The target was a bacterial protein containing an exonuclease domain.

Target sequence: MDGMRTDGIPLAEHPYVAVDVETTGLAPLDGHRVCEIALLRFLRGTVIDSLVSLVNPLRPISPGASAVNGITDLMVAGAPTFSDLFPRISDFLQEDPLVFHNAPFDLSFLRMEARLAGGKWPGNPVIDTLALARRTRLFREHSLSAICGQLRIGVAFHRAEADAYATGKLLLALAAGGTIDPREHRAG

The site combined a helical surface, running from P104 and F105 to R115 and L116, with a neighbouring loop that included A27, P28, L29 and D30. It offered nonpolar side chains such as L107 and M112 beside the positive charges of R111 and R115.

Starting binder sequence: MTLEEFVKFIKKKYPEFDDEPIEIAELMIEYILSQAKNKEDAKEIMKKYLNKMDKKFKIFIKEYVKR

Folding the sequences together gives this model.
């Protein structure tokens, strides 16, 4: 229950949004697009609000991506496009910190998707659990699944909601003592 | 040269580029660096994608690979 207070953001007193995307492939500059998004607002260790959706990426999902994430062209054919979802996504984020595992991956896609939708991805503060995990030097492998296995955060991986939930719980575990140094955040 | 210093160099050399494409390219390089074994491996990965990129992104990646 007790959070330690420092110059950082006390996790017990401030919500954050854990974010994960699934994509059609590995690089937005190679024409790949988002095919699933999950936004989970955490407060005091629990999810208090969520926006989870498949996304029609307006292109085929590569076989390699489909093999990992289990998302097929059929599953997304009737889903909203990112452009359809973007106003709701933008409203959901508010000004809360966003939490990603390996933020450059997700942000590269999200910034491209916002641009294609005619807007701009919001500049919320960003916390990267991969970067935080590396700073602890407690892990040999830094994939979300490997770290969560070591910390016994048990979820099924490779779908956006489960991975966002794991990421949100990972932040709590890495911030034992309840604070994140805002000087370690990055712009989104 | 850090990636941040490189982005400042590119913005100075190509003031006509919009910030958003530069920032997306920066994120992609950062991701590739997080996945690559070393900088030379990262450059080879980037070269693989050069022919598929938008023209502005090609310029950015070519400048990075040179350095």
């Amino acid at each position: 229950m007790d959070g330690m207070r420092t110059d950082g953001i006390p996790l017990a007193e401030h919500p954050y949004v854990a974010v994960d995307v699934e994509t059609t492939g590995l690089a937005p500059l190679d024409g790949h697009r988002v095919c699933e998004i999950a936004l989970l607002r955490f407060l005091r260790g629990t999810v208090i609000d969520s926006l989870v959706s498949l996304v029609n990426p307006l292109r085929p999902i590569s076989p390699g991506a489909s093999a990992v994430n289990g998302i097929t062209d059929l599953m997304v054919a009737g889903a909203p496009t990112f452009s359809d979802l973007f106003p709701r996504i933008s409203d959901f984020l508010q000004e809360d910190p966003l939490v990603f595992h390996n933020a450059p991956f997700d942000l590269s896609f999200l910034r491209m998707e916002a641009r294609l939708a005619g807007g701009k991805w919001p500049g919320n503060p960003v916390i990267d659990t991969l970067a935080l995990a590396r700073r602890t030097r407690l892990f040999r492998e830094h994939s979300l699944s490997a770290i969560c296995g070591q910390l016994r955060i048990g979820v099924a991986f490779h779908r956006a909601e489960a991975d966002a939930y794991a990421t949100g719980k990972l932040l709590l575990a890495l911030a034992a003592g309840g604070t994140i140094d805002p000087r370690e955040h990055r712009a989104g | 040269m850090t990636l941040e210093e490189f982005v400042k160099f590119i913005k100075k050399k190509y003031p006509e580029f919009d910030d958003e494409p530069i920032e997306i390219a920066e994120l992609m390089i950062e991701y590739i660096l997080s996945q690559a074994k070393n900088k030379e491996d990262a450059k080879e990965i980037m070269k693989k994608y050069l022919n598929k990129m938008d023209k502005k992104f090609k310029i950015f990646i070519k400048e990075y690979v040179k350095r």

This 67-residue minibinder met the site mainly through its second helix, with additional contacts from its third. All structures and binding outcomes described here came from computational prediction and were not measured. Each mutant was compared with the parent, meaning the best design up to that point.

## M28T

M28T was predicted to be beneficial. In the binder's second helix, M28 had rested against the target loop at A27, P28 and L29, whereas threonine only grazed target A27, P28 and S108. Lighter contact was therefore favoured, perhaps because the shorter side chain let the helix settle more comfortably beside the loop. This mutant became the parent.

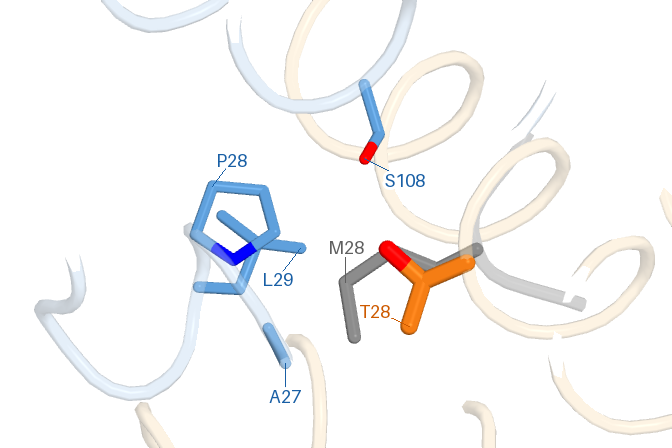
M28T beside target A27, P28, L29 and S108, with the old side chain in gray, the new one in orange and target residues in blue. The close-ups each come from a single predicted structure, whose polar contacts are dashed; the text counts only contacts that most of the models share.

## P21L

With P21L, predicted binding was essentially unchanged. Proline, early in the second helix, had contacted target R115, and leucine reached M112 as well. Meanwhile, binder E20 switched its salt bridge from target R111 to R115. The added nonpolar contact brought no evident net gain, and the parent was kept.

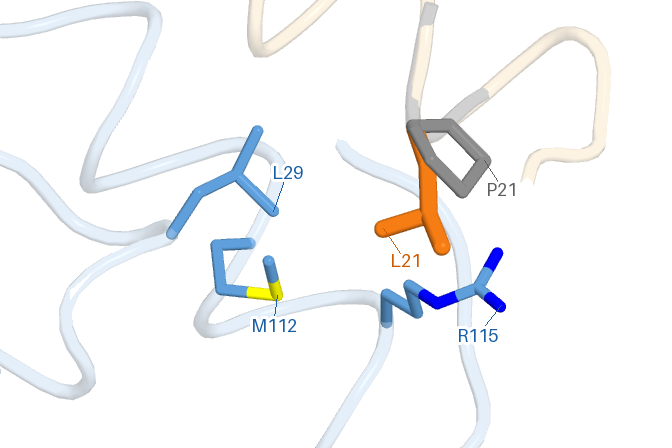
P21L with target L29, M112 and R115.

## P21L+E30M+K52T

Predicted binding was improved by P21L+E30M+K52T. L21 again reached target M112, and binder E20 again changed partners. In the second helix, M30 kept the contact with target P104 but gave up the salt bridge that glutamate had made with R186. Position 52, in the third helix, only brushed target D30 as either lysine or threonine.

Since P21L alone had been neutral, the gain presumably required at least one of the other substitutions. Methionine may have been a better neighbour for the nonpolar proline ring, but its effect was not isolated. All three substitutions were carried forward.

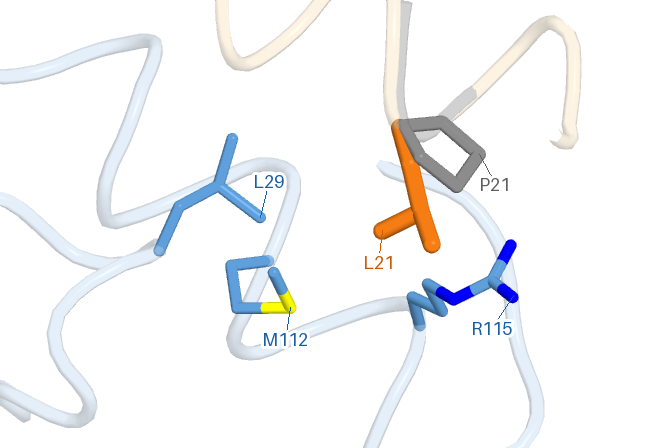
P21L, as part of the triple mutant, with target L29, M112 and R115.

## Q35K

Q35K was predicted to be neutral. Both glutamine and lysine lay at the fringe of the interface, in marginal contact with target N102, so the new charge apparently had little to act on. Binder Y49 gained a contact with target D30, but the parent was not displaced.

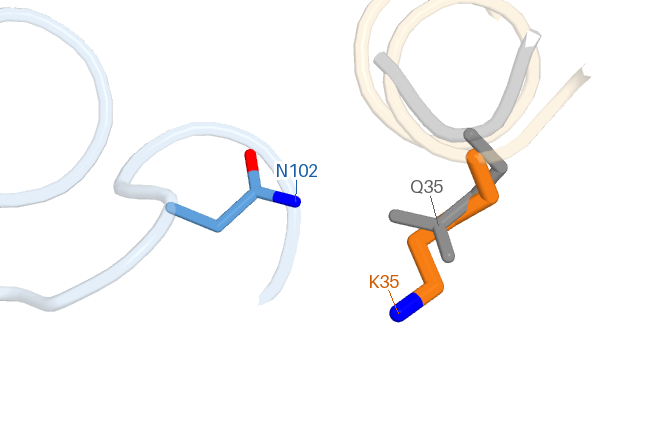
Q35K near target N102.

## L27N

The L27N substitution was expected to hurt binding severely. From the middle of the second helix, leucine had lain against target P104, L107 and S108. Asparagine lost L107 and formed a hydrogen bond with R111, while the binder's E20 and L21 lost their packing against R115. A hydrogen bond was probably poor compensation for placing a polar amide on a largely nonpolar patch.

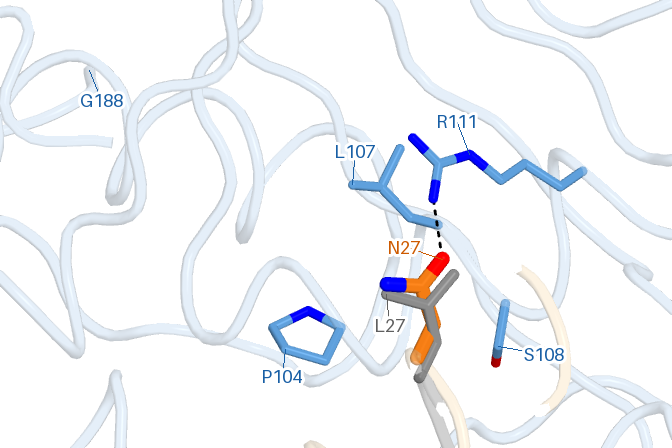
L27N among target P104, L107, S108 and R111.

## D18L

For D18L, predicted binding was greatly reduced. Aspartate, in the loop preceding the binder's second helix, had formed a salt bridge with target R115. Leucine made no persistent target contact, and binder E20 and L21 also ceased to pack against R115. New salt bridges, from binder E20 to target R111 and binder K56 to target D30, did not offset the loss. Position 18 seemed to help hold this end of the helix against R115.

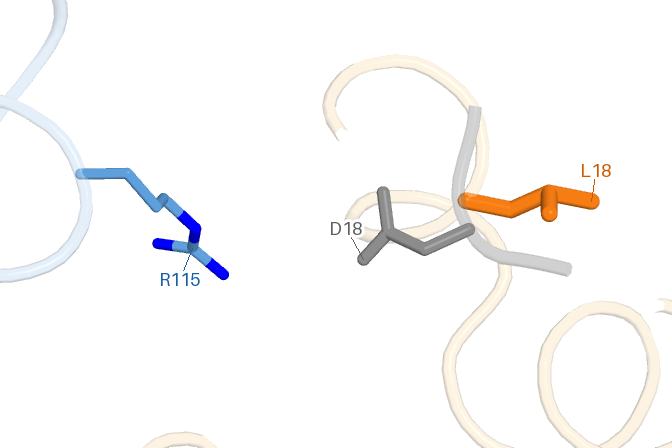
D18L near target R115.

## D18N

D18N left predicted binding about the same. Asparagine replaced the salt bridge to target R115 with a hydrogen bond. Taken together with the leucine mutant, this suggested that the position needed a polar partner for the arginine, though not necessarily a negative charge. The parent retained D18.

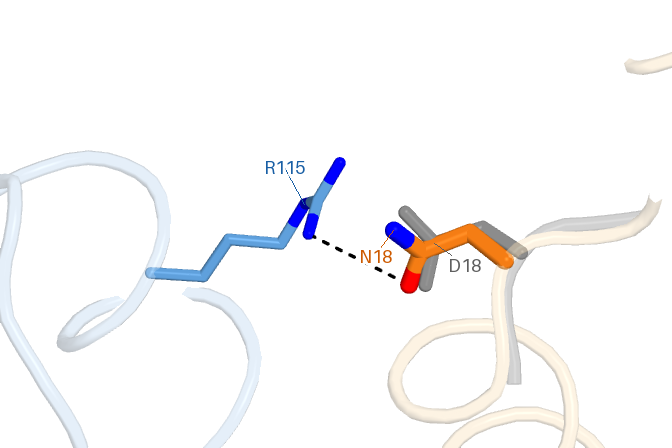
D18N with target R115.

## E63R

E63R was expected to help binding. Glutamate, late in the third helix, had no stable contact with the target, and arginine only skimmed target L58. The clearer changes lay elsewhere, as binder F17 gained contact with target L29, K56 with D30 and F60 with M112. The benefit may thus have come indirectly, from a slightly different seating of the binder. This mutant became the new parent.

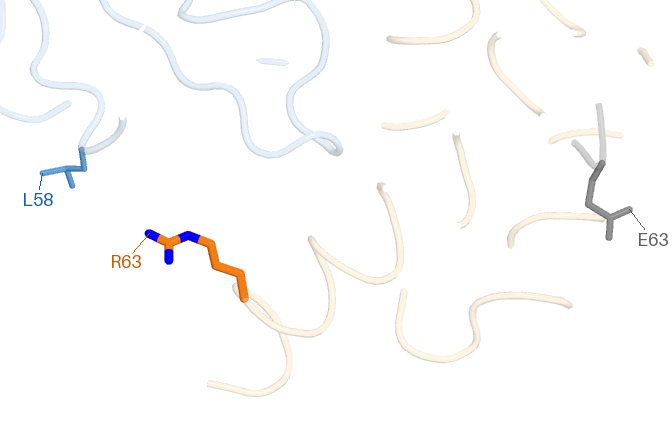
E63R near target L58, with the old binder superimposed on the new pose.

## E23R+L27F+F57L

The combination E23R+L27F+F57L was predicted to be strongly deleterious. Binder E23 had formed a salt bridge with target R111, and arginine instead put two positive charges close together. F27 contacted the same target residues as leucine had, and L57 in the third helix still touched target L29. However, binder F17 lost L29, and E20 moved from target R115 to R111. Charge repulsion was a plausible contributor, but this mutant could not separate the three substitutions.

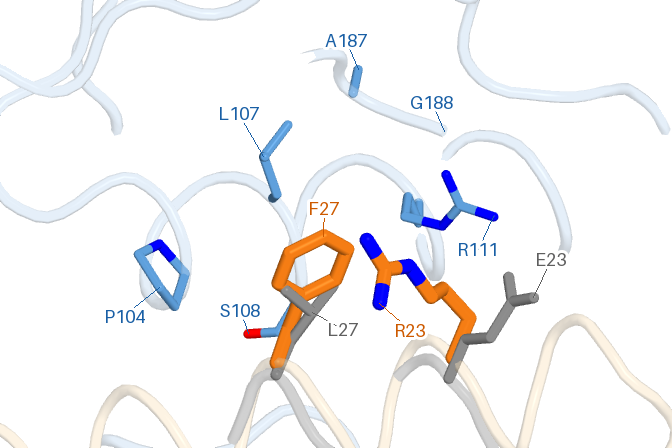
L27F and E23R with target P104, L107, S108 and R111.

## E5D+I29A+K56N

Predicted binding was reduced with E5D+I29A+K56N. Binder positions 5 and 29, in the first and second helices, made no lasting target contact before or after. N56 stayed against target D30 but lacked lysine's complementary charge. Binder F60 shifted from target L29 and M112 towards D30 and G31, while Y64 picked up M112. The lost charge, or weaker internal support from the small A29, could have been responsible, but neither was tested alone.

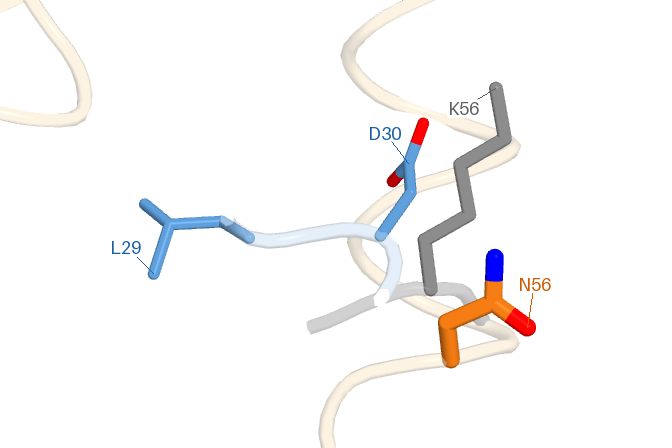
K56N beside target L29 and D30.

## F57L

On its own, F57L sharply reduced predicted binding. Leucine still contacted target L29, but binder F17 lost its contact with that residue, and S34 lost a backbone hydrogen bond to target R134. The larger aromatic ring may have organised the binder's side chains around L29 in a way that leucine could not. This substitution could also have accounted for much of the loss in E23R+L27F+F57L, leaving the effects of the other two uncertain.

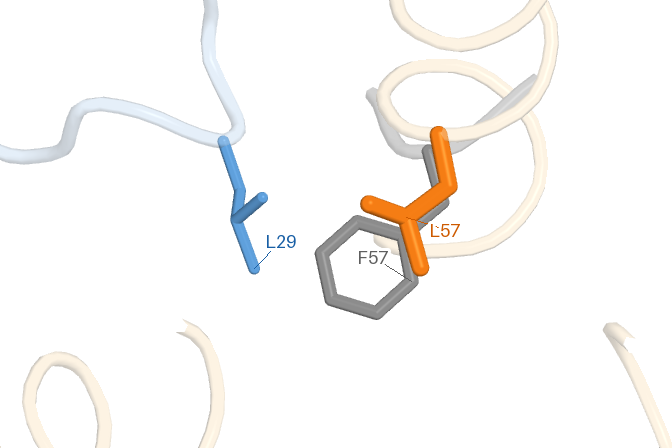
F57L against target L29.

## A25S+T28I+Y31A

A25S+T28I+Y31A, all in the second helix, was expected to hurt binding. Position 25 remained in slight contact with target L29. Whereas T28 had rested against target A27 alone, isoleucine extended to P28 and L29, much as the original methionine had. A31 still met target P104 and F105, but with far less surface than a tyrosine ring. Renewed crowding at the loop and the loss of the ring were both plausible causes, which the combination did not distinguish.

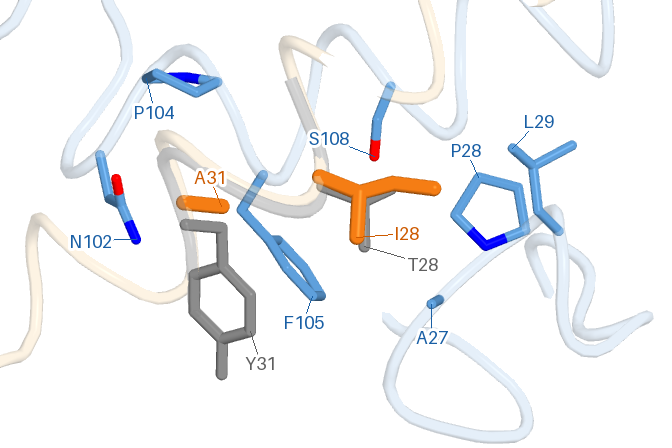
Y31A and T28I with target A27, P28, L29, P104 and F105.

## I22V

I22V was predicted to have no appreciable effect. Although it belonged to the second helix, position 22 had no sustained target contact with either side chain. Removing one methylene group there appeared to be tolerated, and the parent was kept.

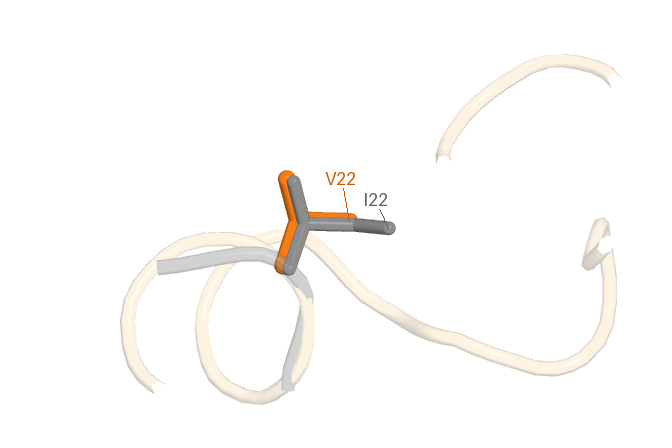
I22V, with no target residue close enough to be drawn.

## E20V+L21K+K56Y

A large reduction in predicted binding followed E20V+L21K+K56Y. V20 still touched target R115 but could not form glutamate's salt bridge. K21 gave up leucine's packing against target M112 and R115, contacted L29 instead and brought a positive charge close to R115. Y56 remained against target D30, while binder F57 lost L29 and binder R63 approached the like-charged target R59. A less favourable charge balance around R115 probably contributed, although no single substitution could be held responsible.

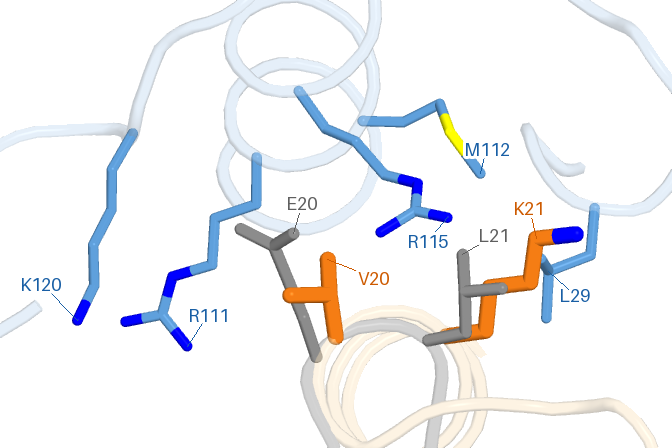
L21K and E20V with target L29, R111, M112 and R115.

## I24M

I24M was predicted to be deleterious. At the centre of the interface, binder I24 had spanned the target's loop and helix, contacting P28, L29, S108, R111 and M112. Methionine kept R111 and M112 and reached R115, but let go of the other three. The compact, branched isoleucine seemed to fill this junction better than a longer, flexible chain.

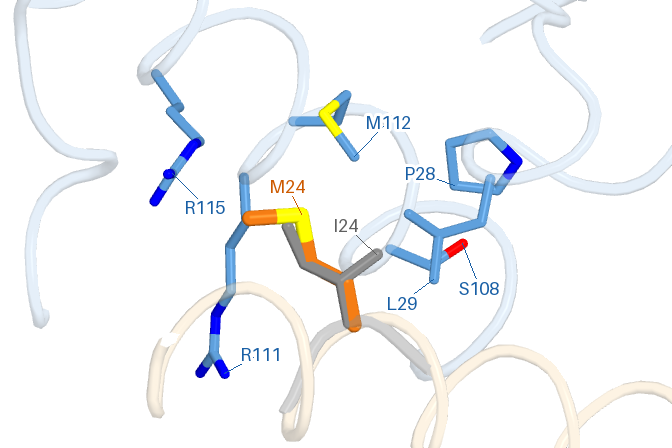
I24M among target P28, L29, S108, R111, M112 and R115.

## The best design and the preferences of the site

The best design overall was P21L+M28T+E30M+K52T+E63R. Its predicted binding was much improved over the start, and its interface was modelled with confidence.

Final binder sequence: MTLEEFVKFIKKKYPEFDDELIEIAELTIMYILSQAKNKEDAKEIMKKYLNTMDKKFKIFIKRYVKR

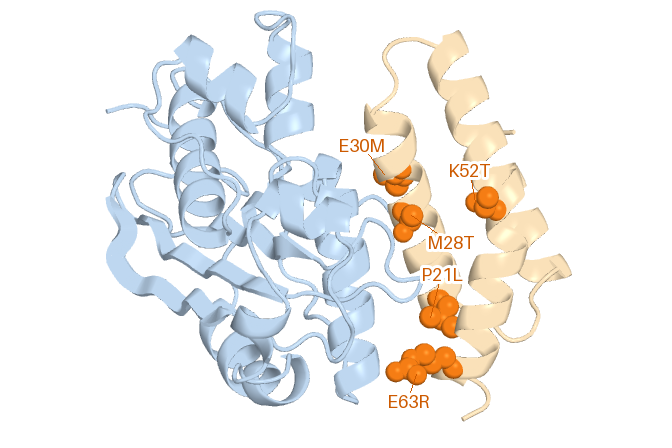
The whole final complex, with the target in pale blue, the binder in pale orange and side chains that differ from the start as orange spheres.

The predictions favoured a closely fitted nonpolar centre. On the binder, this meant a branched isoleucine at 24 between the target's loop and helix, leucine at 27 against target P104 and L107, and an aromatic ring at 57 against target L29. Binder F17 and F60 also surrounded L29, while M30 and Y31 covered P104, although these were not tested singly. Beside target A27, a small threonine at binder position 28 was preferred to methionine.

At the rim, the predictions favoured polar partners for the target's arginines. Aspartate or asparagine at binder position 18 served R115, and the best design retained E20 against R115 and E23 against R111. Arginine was preferred to glutamate at binder position 63, probably for indirect reasons.

The clearest changes to avoid were a polar amide at 27, a nonpolar residue at 18, a smaller aliphatic side chain at 57 and, less severely, methionine at 24. Positive charges facing target R111 or R115 also appeared unfavourable, although that evidence came only from combined substitutions.